Student: The target is the MRH domain of human endoplasmic reticulum lectin 1. Its site mixes greasy and charged side chains on strands with tryptophan-bearing loop. How can a nanobody cover the greasy parts while satisfying the polar groups it takes out of water?

The target sequence is: SYCFRGGVGWWKYEFCYGKHVHQYHEDKDSGKTSVVVGTWNQEEHIEWAKKNTARAYHLQDDGTQTVRMVSHFYGNGDICDITDKPRQVTVKLKCKESDSPHAVTVYMLEPHSCQYILGVESPVICKI

The starting nanobody is: EVQLLESGGGEVQPGGSLRLSCAASGFTFSDAIFSWYRQAPGKQREWVSVINYEGTTDYAESVKGRFTISRDNAKNTLYLQMSSLRAEDTAVYYCAKQEDTPRGGPYYWGQGTLVTVKP

This is the structural model for those sequences.
């Protein structure tokens, strides 16, 4: 199982492929705050992908690979008190060859309240 | 106080180009994550592009390959270079600074700049 960790702000992020996306903050005085941003459910992802084909399966041939970027949907996160709906995240997995095989770039965006985009770029993604 | 001021909007023909600017103040620019959003008449505000403090960018599929986000930390200015403009790009464009709080959003927003792509 592959997990990727990142973040440089108040929230840190953990993405475990095929399992979950969490965000968390550790405070010396008040301990750890953890929020489930999304949970993997294959059937839910497939239903999402049918409605979002251009976003789910962005296949590109740049002369080296047949799959450049794939988006996976992770729903059923913790309920958002702004929207009254579960948090959800679209995980963009980008295969990026590098001289450093452990290189990882992770970023998280929240374009709409409690609807997230998590980007993960790594040579490791090329092997999945 | 966080302030964001967009400029550079205007009228342009299909296939044309525009460069939007967002002047920022009231915070450490180099530490911030910025996005562009747009809102067409009668529609909800939609995300267009993001750039983080390391220079990593991402784009909505509808603008990928046509729009380029960039930042100039020395001038505290965010840019959106738009090319190959289409009628559906007509909207008020907003720059936004991501709030780094326990909840995440809300973003700080500018007042917007209108881009009109004439038929």
């Amino acid at each position: 199982s592959y997990c990727f960790r990142g973040g440089v702000g108040w929230w840190k992020y953990e993405f475990c492929y095929g399992k979950h996306v969490h965000q968390y903050h550790e405070d010396k005085d008040s301990g750890k705050t953890s929020v489930v941003v999304g949970t993997w459910n294959q059937e839910e992802h497939i239903e999402w992908a049918k409605k979002n084909t251009a976003r789910a399966y962005h296949l590109q041939d740049d002369g080296t690979q047949t799959v450049r970027m794939v988006s996976h949907f992770y729903g059923n996160g913790d309920i958002c008190d702004i929207t009254d709906k579960p948090r959800q995240v679209t995980v963009k997995l980008k295969c990026k060859e590098s001289d450093s095989p452990h290189a990882v770039t992770v970023y998280m965006l929240e374009p709409h309240s409690c609807q997230y985009i998590l980007g993960v770029e790594s040579p490791v993604i090329c092997k999945i | 106080e966080v302030q964001l001021l967009e400029s550079g909007g205007g009228e342009v023909q299909p296939g044309g180009s525009l460069r939007l600017s967002c002047a920022a103040s009231g915070f450490t620019f180099s530490d911030a994550i910025f996005s562009w959003y747009r809102q067409a008449p009668g529609k909800q505000r939609e995300w267009v592009s993001v750039i983080n403090y390391e220079g990593t960018t991402d784009y909505a599929e509808s603008v990928k390959g046509r729009f380029t986000i960039s930042r100039d930390n020395a001038k505290n200015t965010l840019y959106l270079q738009m090319s190959s403009l289409r009628a559906e790009d007509t909207a008020v464009y907003y720059c936004a600074k991501q709030e780094d709080t326990p909840r995440g959003g809300p973003y700080y927003w500018g007042q917007g700049t209108l881009v009109t792509v004439k038929p």

Tutor: We can explore that swap by swap, comparing each mutant with the current lead. All structures and binding effects here are computed predictions, not measurements. Numbering runs sequentially along each chain, without an antibody scheme. The starting nanobody has no reliably predicted position on the target.

Student: What does Arg103Ala do in the nanobody's CDR3?

Tutor: It ranks lower. A long, positively charged side chain shrinks to a methyl group, but neither version docks convincingly, so contacts cannot tell us why.

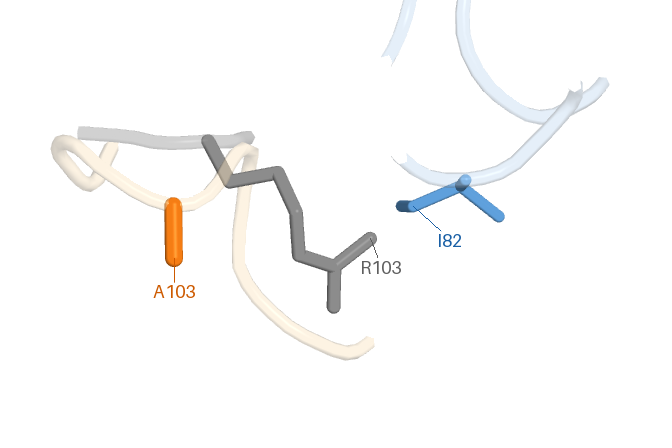
Arg103Ala with target Ile82; in close-ups the old side chain is gray, the new one orange and target residues blue. The close-ups each come from a single predicted structure, whose polar contacts are dashed; a bond that most other predictions lack is treated as absent in the text.

Student: And Asp100Lys, in the same loop?

Tutor: The predicted effect is negative. The charge reverses, and the nanobody's placement remains uncertain.

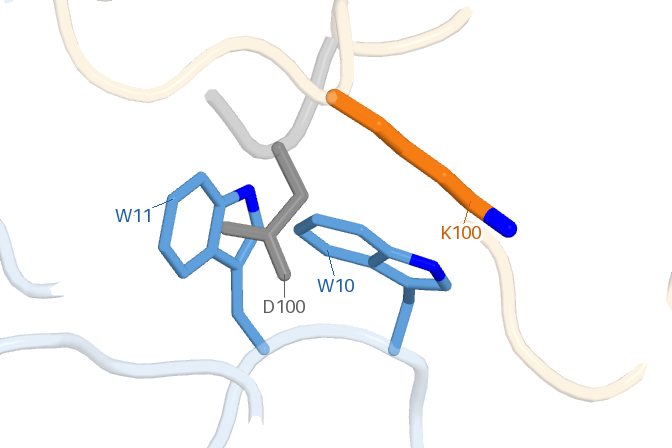
Asp100Lys with target Trp10 and Trp11, the old binder laid onto the new pose.

Student: What about Val50Asn + Asp100Trp?

Tutor: This mutant ranks lower. CDR2 gains a polar amide and CDR3 a bulky aromatic ring. There is still no dependable pose, and the two effects cannot be separated.

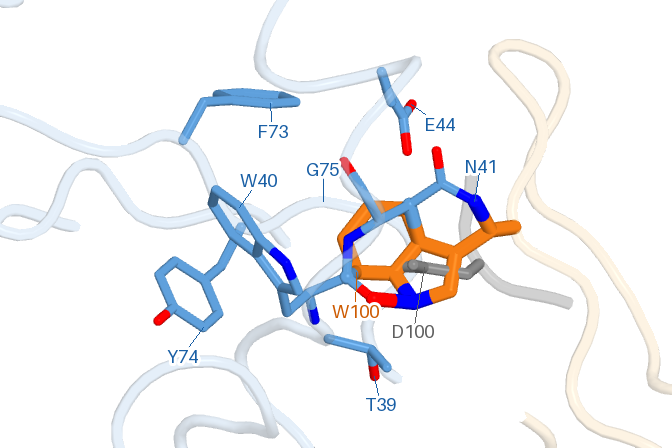
Asp100Trp with target residues including Trp40, Phe73 and Tyr74, the old binder laid onto the new pose.

Student: How does Asp58Ile + Pro102Val fare?

Tutor: Its predicted effect is negative. Branched hydrophobic side chains enter CDR2 and CDR3 together, without settling where the nanobody sits.

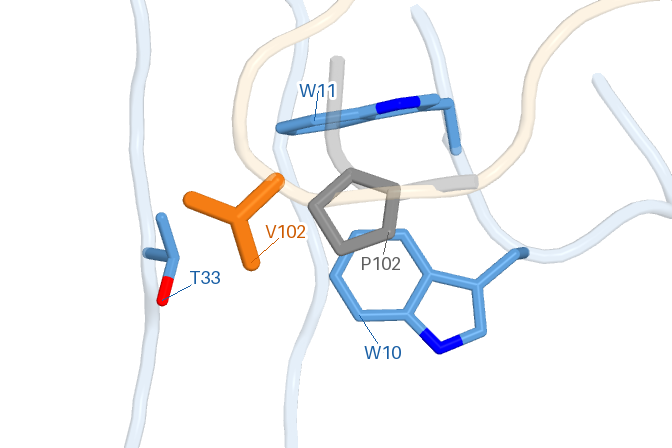
Pro102Val with target Trp10, Trp11 and Thr33.

Student: And Pro102Tyr alone?

Tutor: It ranks lower, so the start remains the current lead. Both mutants lacking this proline do worse, so its rigid ring may help shape CDR3, though no trustworthy contacts support that idea.

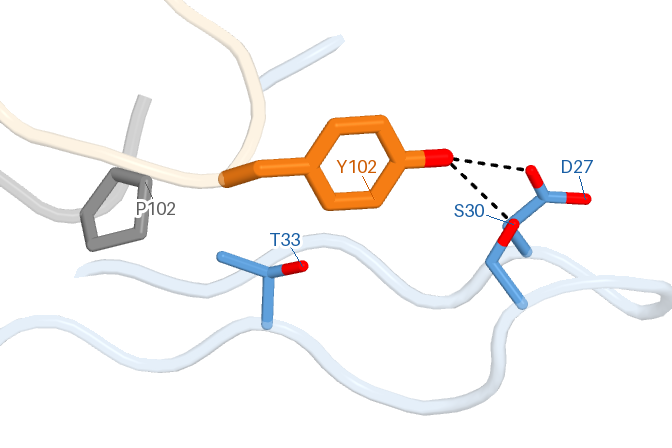
Pro102Tyr with target Asp27, Ser30 and Thr33, the old binder laid onto the new pose.

Student: What happens with Thr56Ser + Asp100Asn?

Tutor: It ranks higher and becomes the current lead, now with a credible pose. In CDR2, Ser56 hydrogen-bonds to target Glu121. The nanobody's Asn100 nestles against the target loop from Val8 to Trp11, hydrogen-bonding to the backbone of Val8, Trp10 and Trp11, and also to target Tyr13. An amide both donates and accepts hydrogen bonds, which plausibly suits exposed backbone, but this mutant alone cannot divide the credit.

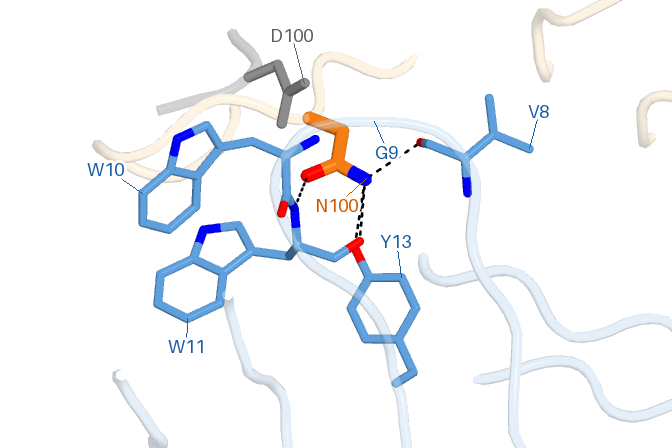
Asp100Asn with target Val8, Gly9, Trp10, Trp11 and Tyr13.

Student: What about Asn52Thr in CDR2?

Tutor: The predicted effect is slightly positive, and the swap is kept. Threonine rests against target Tyr107 as asparagine did, but gives up a hydrogen bond to target Glu121. Nanobody Tyr53 also loses its bond to the backbone of target Val106, while nanobody Val50 gains contact with target Tyr107. Better packing around that ring may just outweigh the lost bonds.

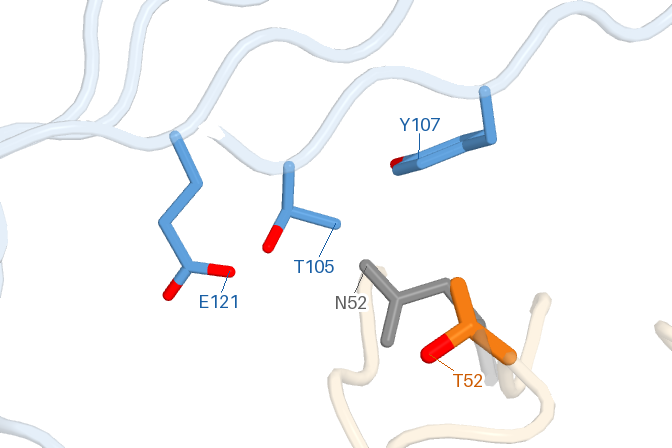
Asn52Thr with target Thr105, Tyr107 and Glu121.

Student: And Gln98Val + Gly105Leu in CDR3?

Tutor: The pair ranks lower and is set aside. Valine still touches target Leu109 but cannot make glutamine's hydrogen bond to the backbone of target Met108. Leucine lies across target Met108, Leu109 and Glu110, replacing glycine's backbone hydrogen bond to Glu110. Nanobody Tyr107 takes over from nanobody Trp47 against target Pro111, and the binder's Asn100 loses packing and a hydrogen bond at target Trp10. The added greasy contact apparently fails to repay those losses.

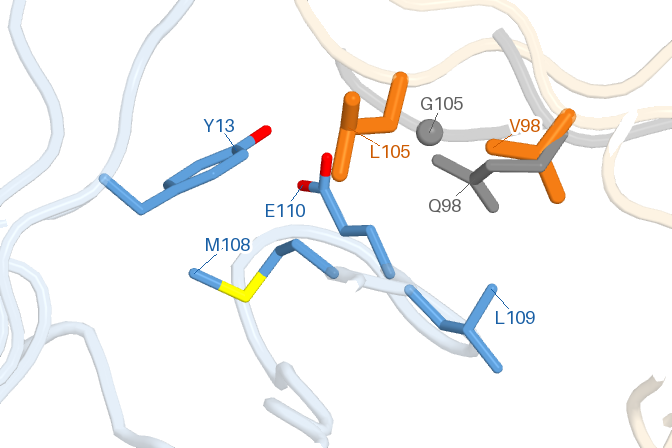
Gln98Val + Gly105Leu with target Tyr13, Met108, Leu109 and Glu110.

Student: What does Asn100Asp do, restoring the original residue?

Tutor: Its predicted effect is negative, so asparagine stays. Aspartate still hydrogen-bonds to the target loop, but loses the bond to Val8 and the packing against Val8 and Trp11. Contacts shift elsewhere too, including a new salt bridge from nanobody Glu61 to target Arg55. This single swap shows that the amide matters, probably because a carboxylate cannot donate to backbone carbonyls and is costlier to bury.

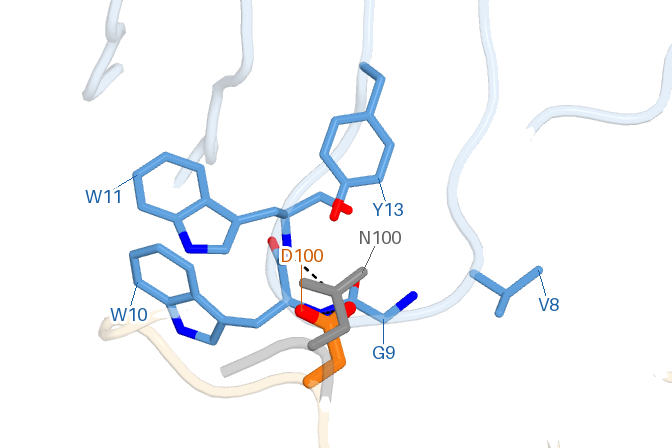
Asn100Asp with target Val8, Gly9, Trp10, Trp11 and Tyr13.

Student: How about Ile33Leu + Phe34Leu + Gln98Val + Gly105Leu?

Tutor: This mutant ranks far higher, and all four swaps enter the current lead. In CDR1, Leu33 sits against target Tyr107 and Leu109, which isoleucine only grazed, while position 34 has no lasting target contact either way. In CDR3, Val98 merely brushes target Met108 and Leu109, and Leu105 covers target Met108, Glu110 and Tyr116; both positions again surrender their hydrogen bonds. Nanobody Asp58 also comes to rest against target Tyr107.

Since the CDR3 pair ranks lower alone, one or both CDR1 swaps make the difference, perhaps by changing how the loops settle on the hydrophobic strands. We cannot tell whether the CDR3 pair helps in this setting.

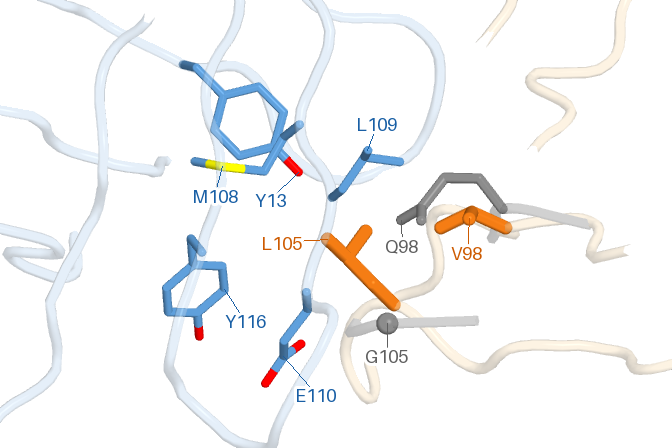
Gln98Val + Gly105Leu in the four-swap mutant, with target Tyr13, Met108, Leu109, Glu110 and Tyr116.

Student: What does Asp31Glu do in CDR1?

Tutor: The ranking is essentially unchanged, and the swap is dropped. The side chain grows by one carbon, but neither acid steadily engages the target.

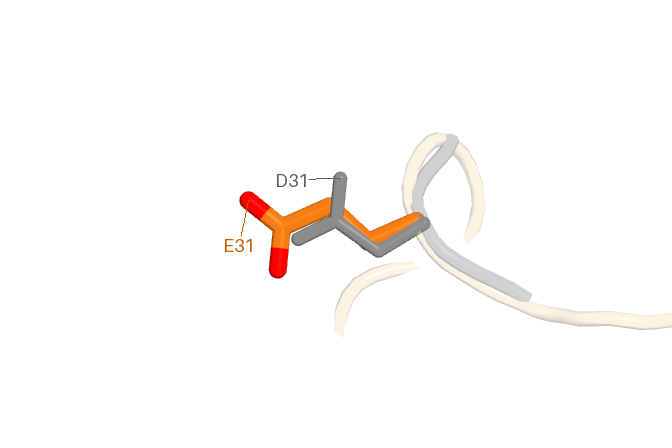
Asp31Glu, with no target residue close enough to draw.

Student: And Glu54Tyr in CDR2?

Tutor: The predicted effect is about neutral, so glutamate stays. A hydrogen bond to target Thr105 gives way to packing against the same residue, and the salt bridge between nanobody Asp58 and target Lys92 disappears. Gains and losses may cancel.

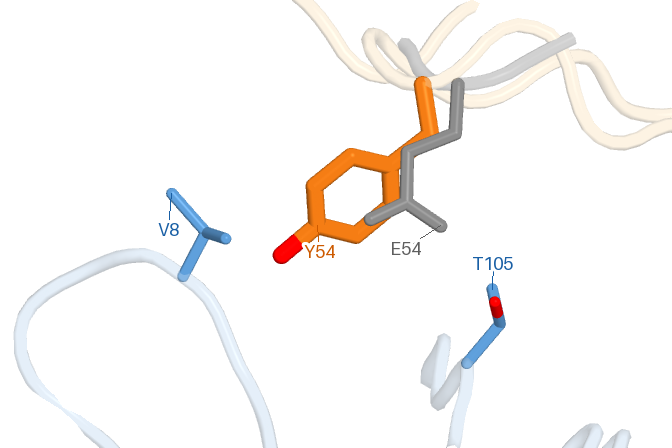
Glu54Tyr with target Val8 and Thr105.

Student: What about Tyr53Ser next door?

Tutor: It ranks about level with the current lead and is not kept. Serine loses the ring's contact with target Val8, suggesting that this contact contributes little.

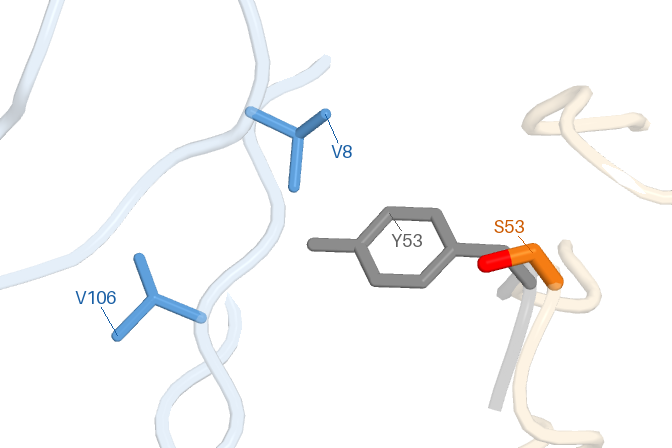
Tyr53Ser with target Val8 and Val106.

Student: How does Glu99Asp fare in CDR3?

Tutor: It ranks slightly higher and is carried forward. Neither residue maintains contact with the target, so the contacts do not explain the gain.

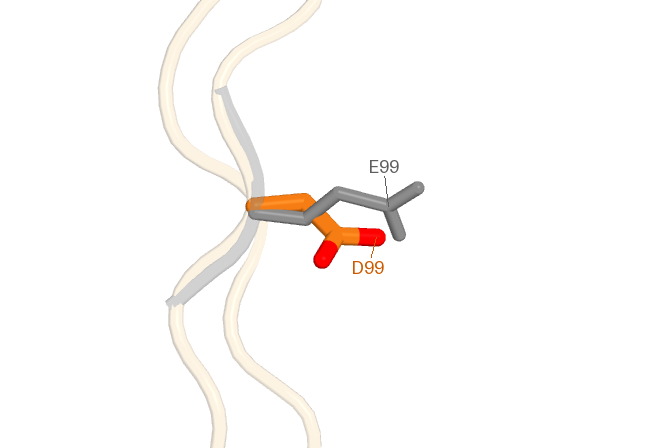
Glu99Asp, with no target residue close enough to draw.

Student: And Glu54Ala?

Tutor: There is no appreciable predicted effect, and the current lead stands. Glutamate only skims target Thr105 by now, and alanine loses that touch. Elsewhere, gains including a salt bridge from nanobody Glu61 to target Lys92 accompany lost packing between nanobody Asn100 and target Val8. With acid, ring and methyl faring alike, position 54 seems tolerant.

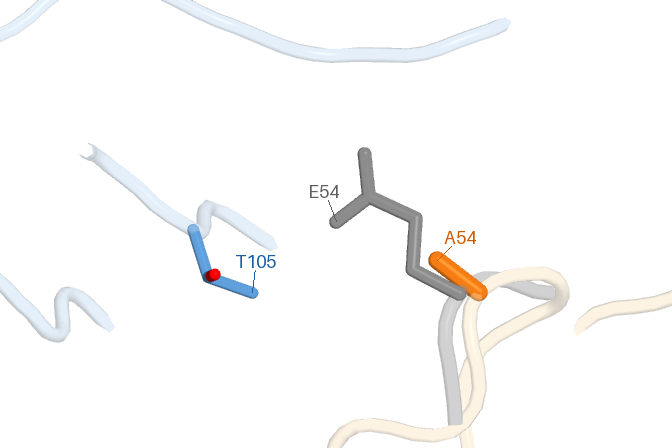
Glu54Ala with target Thr105.

Student: What does Pro106Arg do in CDR3?

Tutor: The predicted effect is slightly positive, and it joins the current lead. Neither residue holds onto the target, but other contacts shift. The backbone of nanobody Pro102 gains a hydrogen bond to target Trp11, and nanobody Leu105 reaches target Leu109. Meanwhile nanobody Leu33 leaves that leucine, and nanobody Asn100 loses one bond to the backbone of target Trp10. Removing proline may let CDR3 settle a little differently.

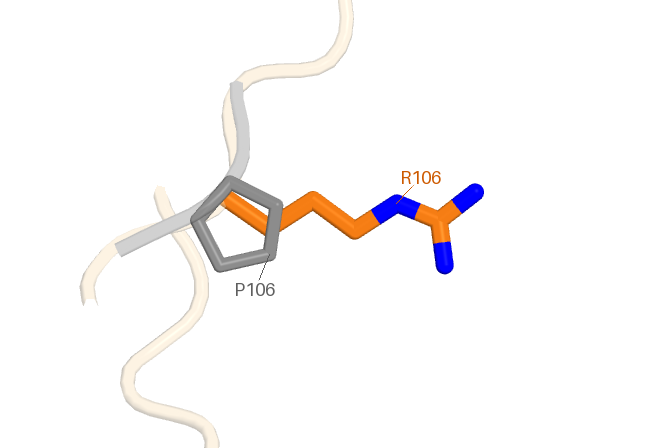
Pro106Arg, with no target residue close enough to draw.

Student: Which design is best overall?

Tutor: The one carrying Ile33Leu + Phe34Leu + Asn52Thr + Thr56Ser + Gln98Val + Glu99Asp + Asp100Asn + Gly105Leu + Pro106Arg. It ranks far higher than the start, and its interface is confidently predicted.

Its sequence is: EVQLLESGGGEVQPGGSLRLSCAASGFTFSDALLSWYRQAPGKQREWVSVITYEGSTDYAESVKGRFTISRDNAKNTLYLQMSSLRAEDTAVYYCAKVDNTPRGLRYYWGQGTLVTVKP

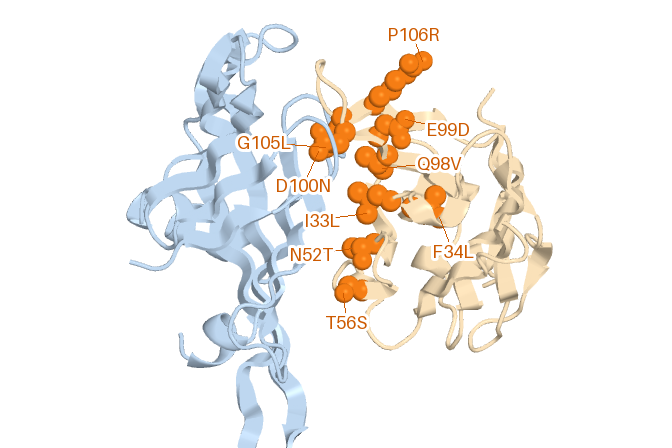
The final complex, with the target pale blue, the nanobody pale orange and side chains that differ from the start as orange spheres.

Student: So what does this target want from a binder?

Tutor: The predictions favor a neutral amide at nanobody position 100, bonding to the backbone of the target's Val8 to Trp11 loop. Nanobody Thr101 and Pro102 support it with backbone hydrogen bonds to target Trp11.

Over the strands around target Tyr107, Met108 and Leu109, they favor largely nonpolar packing, supplied by nanobody Trp47, Val50, Thr52, Val98 and Leu105. The last two are favored here only alongside the CDR1 leucines at 33 and 34. Around that patch, nanobody Asp58 forms a salt bridge with target Lys92, while framework Tyr37 and Gln44 meet target Pro111 and His112.

Nanobody positions 31, 53 and 54 look forgiving. The predictions argue against a charge at 100 and against the Val98 and Leu105 pair on its own. More tentatively, since those poses are uncertain, they also discourage replacing nanobody Pro102 or Arg103.